Scientist: The binder covers a surface of helices and loops on a HAD family hydrolase from Bacillota.

The target sequence is MGKSKKLIVFDLDGTLNRTELYAVEIHRMVQTEFGWHAQTPEQIQSVFGALTSEYMPLLLPGADKETQRRYLKRVAEVEKDYLHLAAAYDGSAQMLDELHGKGWETAVCSNSSSRYISTILNAIRLTDKIDHIEPLDKAFNSKKASLKNLLDRLKPEKAVMVGDTSFDEEAAEENGIPFIGCLYGFRPHEMENAPIAVERPAQIPEAAESLL

The starting minibinder is MEEVWENFSYMDVIGFLAHVLENGAEAVARSIKEKEGADSPRLQLLYELYQDDPDAPEEAKAIEEIRR

Backbone model:
């Protein structure tokens, strides 16, 4: 039996973590390494949160699928050396403190490794403000399956999902919980029509309370 | 027929690959098969990302064998 009465679940990248601060540089480096033109930060950021089928042709025009897969593996390999550059969105620490003061338990649900999640939370100084982590290595490889596993374990009386992409919204819908869309993340056009959308982390506690 | 990996989000694929690189592709494949079975989409994703990879031929072979 879970002990949490109110649970708020966050995606990590694009919701708490400003992934672009290190990922743009990684992509520019690997594009050059593979013999492609290093794109602008804006071009690279435009594909964050997209499906791989949509984004690989934009990042590596004309590359065959073998090259695309090798590129992705290289990006993943390099990433570990750049995570120290991570930073939270402004106001995230205060937002999490406010949620705790209102009796919420906090969780991160990410399709990333436990090590990545822990490394990022430490680098952005939010580790002590997150009560639960649902990583890829404990759950199915979809956001909706990971969220289901987390909810089945904790059995909260109320839960809310916070995310920045349609994948996060779909996961919440499939699990029958309310969703808060983050307009400040990677996919603001996907979040514009969310029933509740916020422009900055500081707005999340009030939004979460309104969904009880 | 389109491959599974192309229909995952970029972040999910990168996160999965980081996990695989950290823990070893063969070990991850065995763990997925034991916990989720041979029909797991995660095992299929791992197979597709590594199939015919000239930079990781031993990993590709091991994953293929585990998948069967």

Colleague: Every structure and outcome here is computed rather than measured, however plausible it sounds.

Scientist: The first round is W5→I+F8→T+L49→K. Binder W5 lies against target T52, K65, Q68, R69 and L72, F8's backbone bonds to T52, and L49 touches R69 and bonds through its backbone to K73. I only have budget for improvements. Does this qualify?

Colleague: It doesn't; predicted binding falls sharply, and the binder has no reliable placement. Three hydrophobic side chains change together, so none can be singled out.

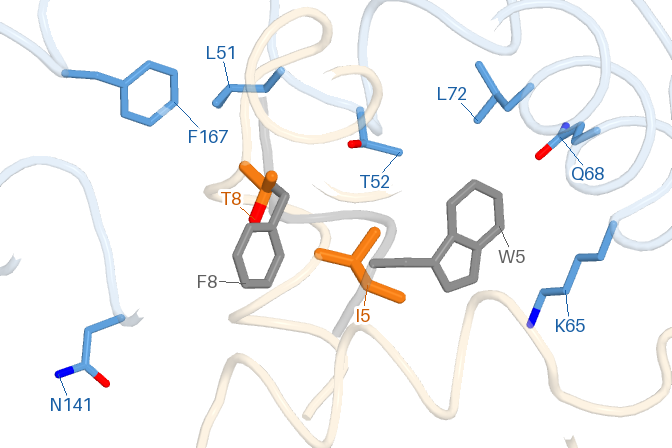
W5→I and F8→T near target T52, K65 and L72, with old side chains gray, new ones orange and target residues blue. Dashes in these pictures mark polar contacts in a single prediction; only those that persist from model to model count as bonds in the text.

Scientist: Take Y10→K+I14→Q+A18→V, in the first helix. Y10 hydrogen-bonds to target H27 and touches Y55 and L72, I14 rests on L72 and V75, and A18 grazes A76 and E79. Is binding affected?

Colleague: It seems so: modelled binding weakens greatly. K10 keeps the H27 bond and V18 meets A76, but Q14 only skims L72 and V75. Polar replacements may suit this greasy patch poorly.

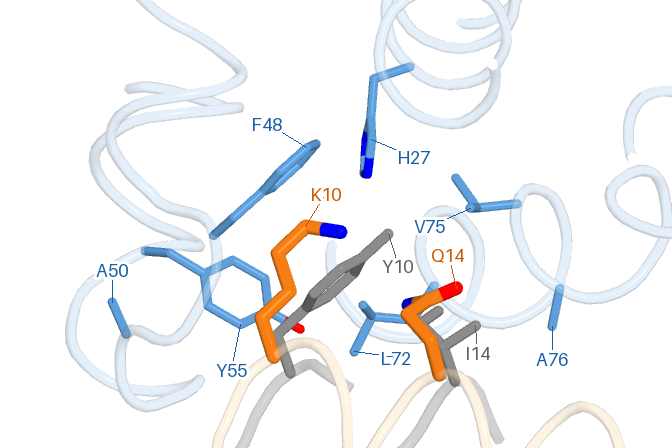
Y10→K and I14→Q near target H27, Y55, L72 and V75.

Scientist: E36 brushes target F140, E48's backbone bonds to target R69, and Q51 grazes that arginine. With E36→D+E48→D+Q51→K, would binding suffer?

Colleague: No, it's predicted to hold steady. All three replacements make only glancing contact, suggesting little is at stake in these swaps.

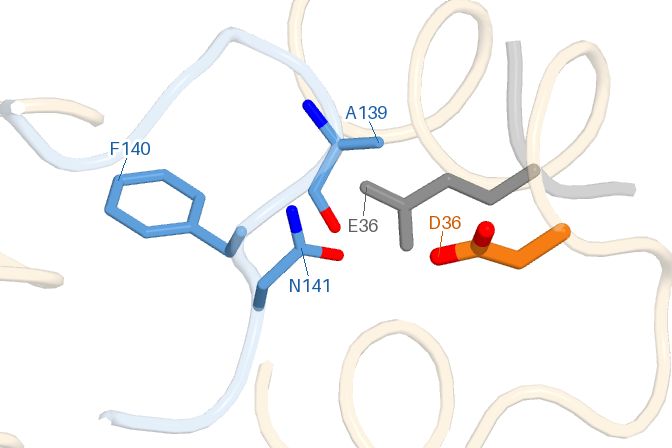
E36→D beside target A139, F140 and N141.

Scientist: P54, in a binder loop, leans on target R70. Explain what P54→A does.

Colleague: It leaves computed binding about unchanged. Alanine makes no lasting contact, so the proline's touch looks dispensable.

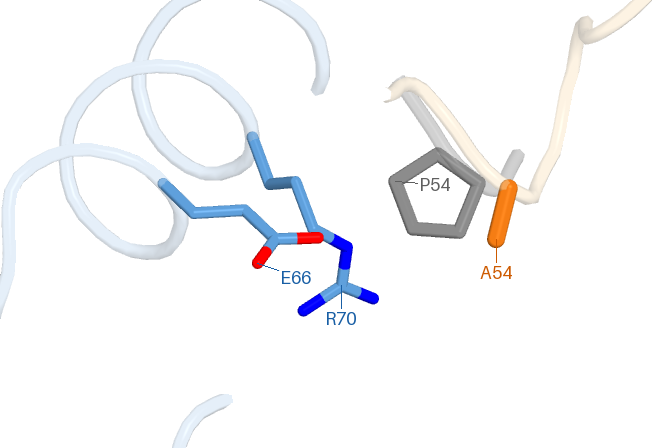
P54→A near target E66 and R70.

Scientist: Imagine E48→K+Q51→D+P54→N, replacing those same contacts with target R69 and R70. How would affinity compare with the running best?

Colleague: Lower, by prediction. D51 gains a salt bridge with target K65 and N54 a hydrogen bond with E66, but K48 loses the backbone bond to R69, which also parts from binder E3 and W5. The losses may outweigh the gains.

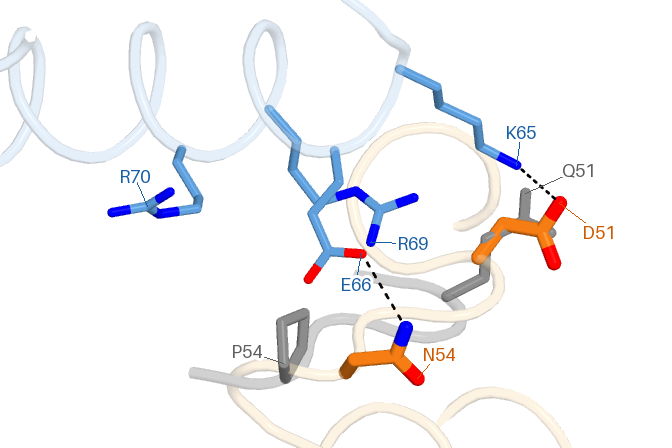
P54→N and Q51→D near target K65, E66, R69 and R70.

Scientist: L45, in the third helix, has no persistent contact with the target. Is binding impaired by L45→N?

Colleague: Yes, severely, in the prediction. Asparagine makes no lasting contact either, yet binder W5 loses target Q68 and Y10 loses L72. Perhaps leucine supports the binder's own fold, positioning other residues.

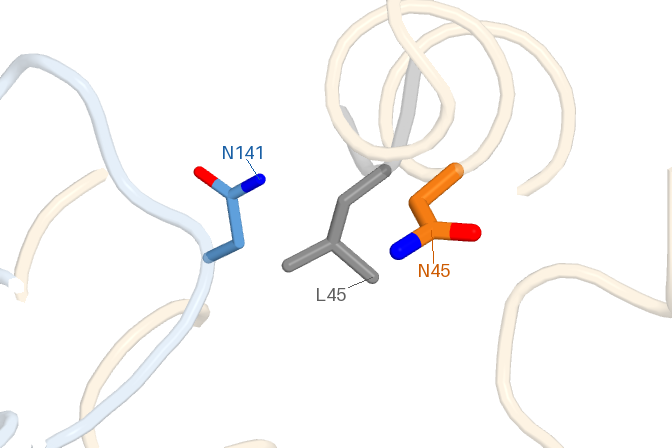
L45→N with target N141.

Scientist: Back to E36, in the second helix, just brushing target F140. Does E36→Q earn a place in my budget?

Colleague: It does; predicted binding goes up, and it becomes the running best. Q36 hydrogen-bonds to target N141 and the backbone of A139, while binder H19 and V28 gain contact with F140. An amide can donate hydrogen bonds, unlike charged glutamate or aspartate, which probably explains the gain.

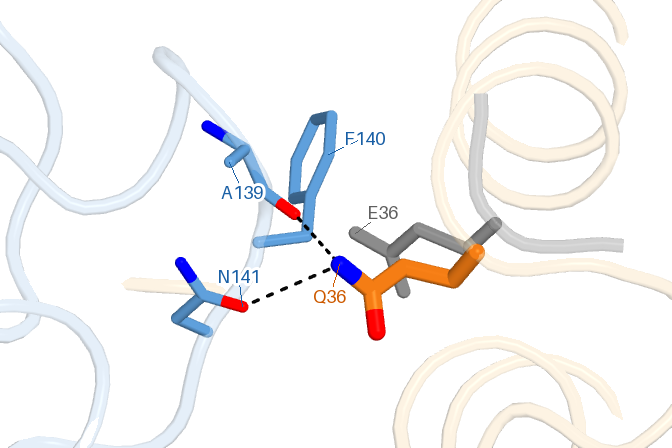
E36→Q beside target A139, F140 and N141.

Scientist: E3 forms a salt bridge with target R69, D12 hydrogen-bonds to N111, and L17 lies against L72 and K73. Does E3→L+D12→N+L17→F affect binding?

Colleague: Apparently: modelled binding is much weaker. L3 trades the bridge for contact with target K65, N12 keeps its bond, and F17 adds A76. Elsewhere, binder F16 loses target L136, and V28 and I32 lose F140. The bulkier ring might shift the binder, though the lost charges could also matter.

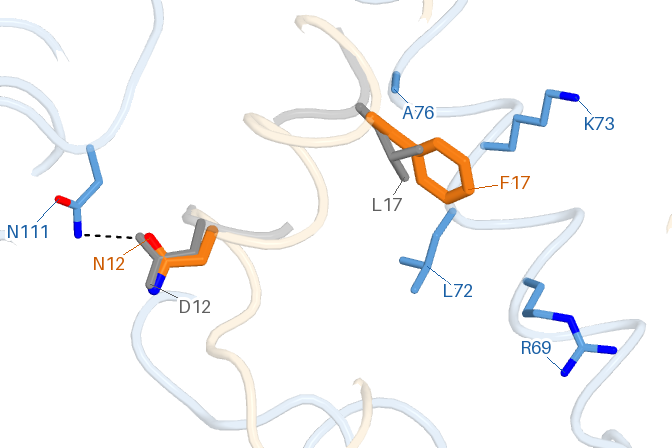
L17→F and D12→N near target L72, K73, A76 and N111.

Scientist: Y10 bonds to target H27 and now nestles against F48 and Y55. Would binding suffer with Y10→F?

Colleague: No, it's expected to hold. Phenylalanine loses the H27 bond but keeps the ring contacts and the backbone bond to target A50, and reaches L72. The hydroxyl seems optional.

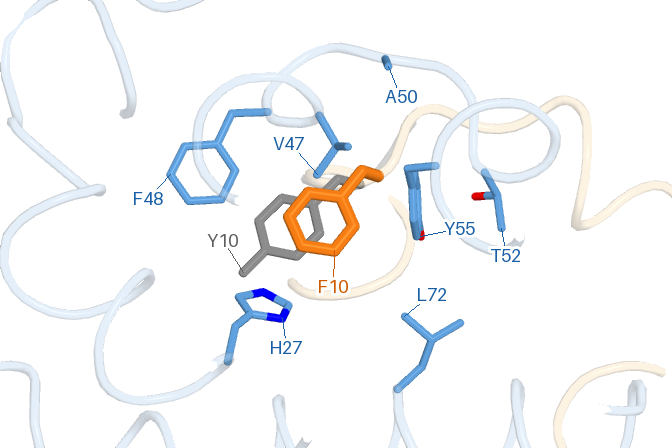
Y10→F among target H27, F48, A50, Y55 and L72.

Scientist: What does Q51→G do? That loop glutamine only grazes target R69.

Colleague: It impairs predicted binding. Glycine makes no sustained contact, and distant contacts shift, with binder V28 losing target F140. Since lysine was tolerated here in a combination, glycine's flexibility is a likelier cause than the missing amide.

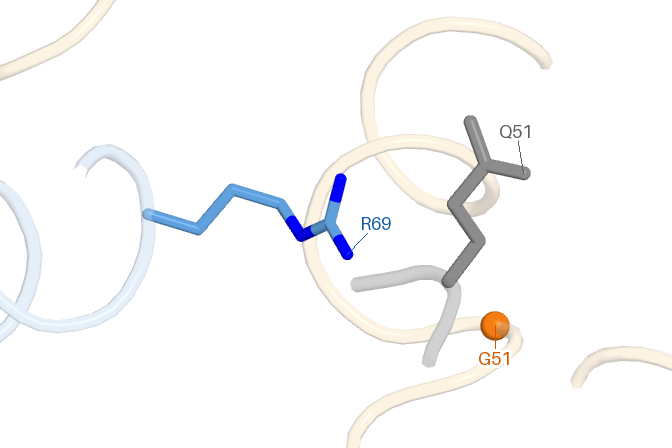
Q51→G near target R69.

Scientist: Picture L49→K alone. The leucine's backbone bonds to target K73. How would affinity compare?

Colleague: Predicted affinity is far lower, with no dependable bound arrangement. This substitution could account for the first round's result by itself. Lysine may be repelled by target R69 and K73, or the binder's fold may need the leucine.

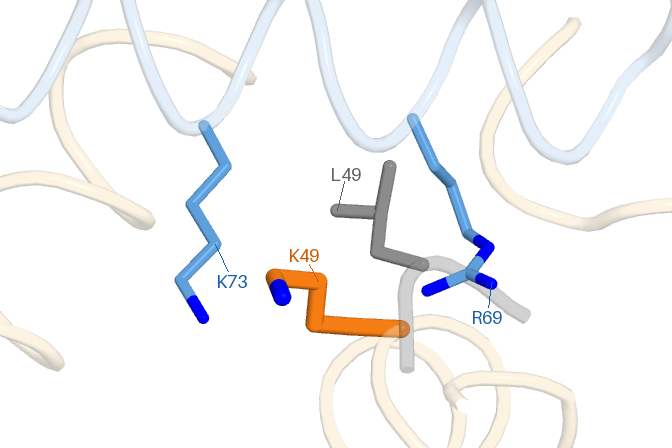
L49→K near target R69 and K73.

Scientist: Is binding impaired by E3→Q, at the glutamate paired with target R69?

Colleague: No, it's preserved in the model. Glutamine merely skims target K65 and R69, so the bridge appears expendable, and its loss is unlikely to explain the drop with E3→L+D12→N+L17→F.

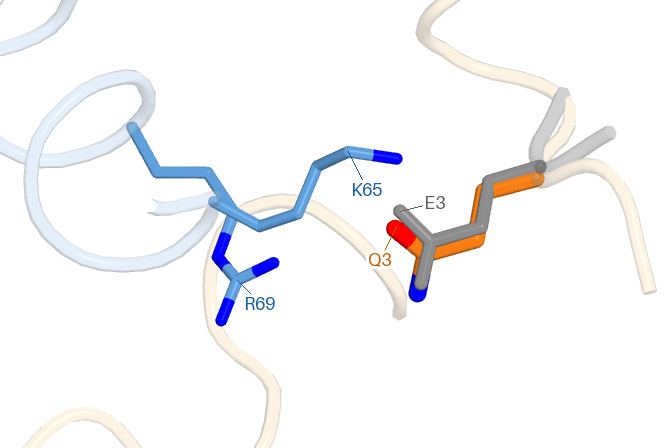
E3→Q near target K65 and R69.

Scientist: Consider W5→F+M11→F+A18→Q. W5 spans target T52, K65, Q68, R69 and L72, M11 touches D13, and A18 hardly reaches A76 and E79. Is this worth the budget?

Colleague: Yes; computed binding rises, making this the running best. F5 keeps those contacts except K65. F11 reaches target D13, T19, F48, G49 and F186, while Q18 hydrogen-bonds to E79 and meets Y116. A better-filled pocket and a new polar partner are plausible reasons, but no substitution is tested alone.

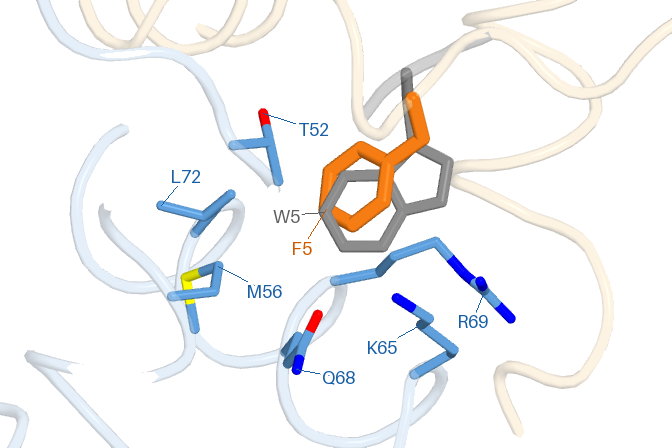
W5→F among target T52, K65, Q68, R69 and L72.

Scientist: L21 rests on target A76 and E77, E22 touches R115, and S31 brushes F140. Does L21→A+E22→I+S31→D affect binding?

Colleague: It doesn't appear to in the prediction. A21 gives up most of its contact, I22 still touches R115, and D31 settles against F140. These positions may be tolerant, or the effects may cancel.

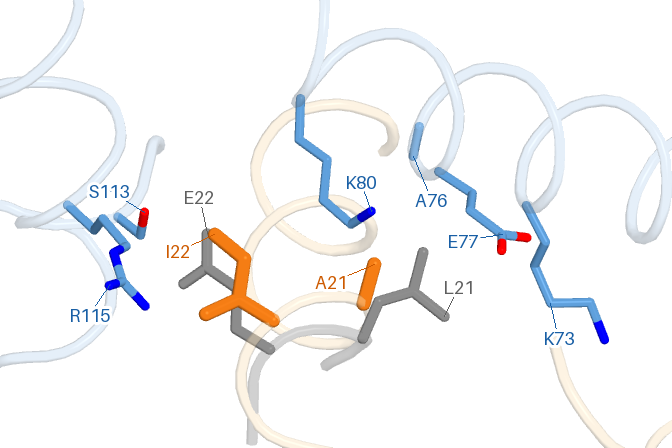
E22→I and L21→A near target A76, E77 and R115.

Scientist: N7, in the opening loop, makes slight contact with target L51. Would N7→Q hurt?

Colleague: No, predicted binding stays level. The longer amide still only grazes L51, so it probably offers nothing new.

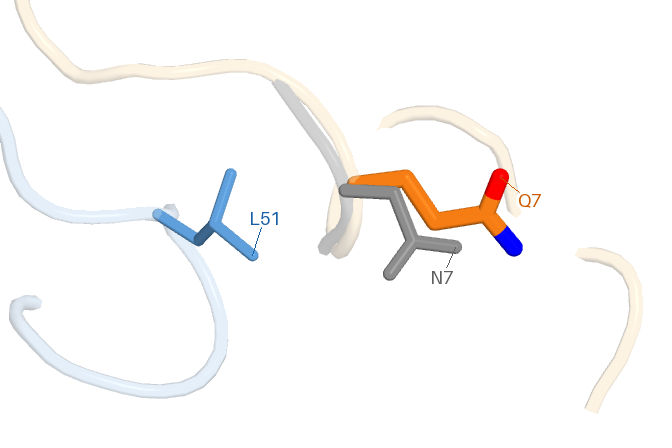
N7→Q beside target L51.

Scientist: Explain F5→Y+K35→T+L49→G. F5 sits against target T52, Q68, R69 and L72. K35 bonds to the backbone of target D137 and K138 and touches F140, and L49 touches R69 and bonds to K73.

Colleague: It greatly impairs modelled binding. Y5 gains a hydrogen bond to Q68, but T35 loses both backbone bonds, and G49 loses K73 and hardly reaches R69. The blame can't be divided, though setbacks with both lysine and glycine at 49 suggest the leucine itself matters.

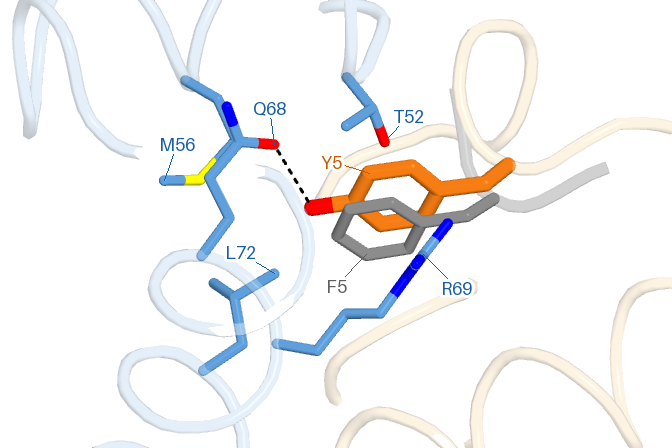
F5→Y among target T52, Q68, R69 and L72.

Scientist: Which design comes out best overall?

Colleague: The one carrying E36→Q and W5→F+M11→F+A18→Q. It is predicted to bind far better than the start, with a confidently modelled interface.

Its sequence is MEEVFENFSYFDVIGFLQHVLENGAEAVARSIKEKQGADSPRLQLLYELYQDDPDAPEEAKAIEEIRR

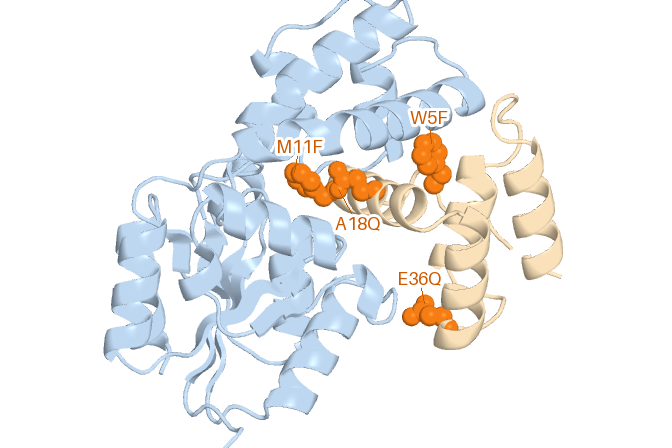
The final complex, with the target pale blue, the binder pale orange and side chains that differ from the start as orange spheres.

Scientist: So what does this target want from a binder?

Colleague: The predictions favor an opening loop whose backbone pairs with target T52 and S53, and aromatic rings at binder positions 5, 10 and 11, facing target L72, Y55 and F48 respectively. They also favor aliphatic side chains at 14 and 17 against target L72, glutamine at 18 toward E79, and lysine at 35 along the loop from D137 to N141, though the evidence for most of these comes from combined substitutions.

The clearest single gain is glutamine at binder 36, offering hydrogen bonds to that same loop. Positions 3, 7 and 54 look forgiving. The predictions argue against glycine at 51 and against replacing the leucines at 45 and 49, which seem to matter more than their few target contacts suggest.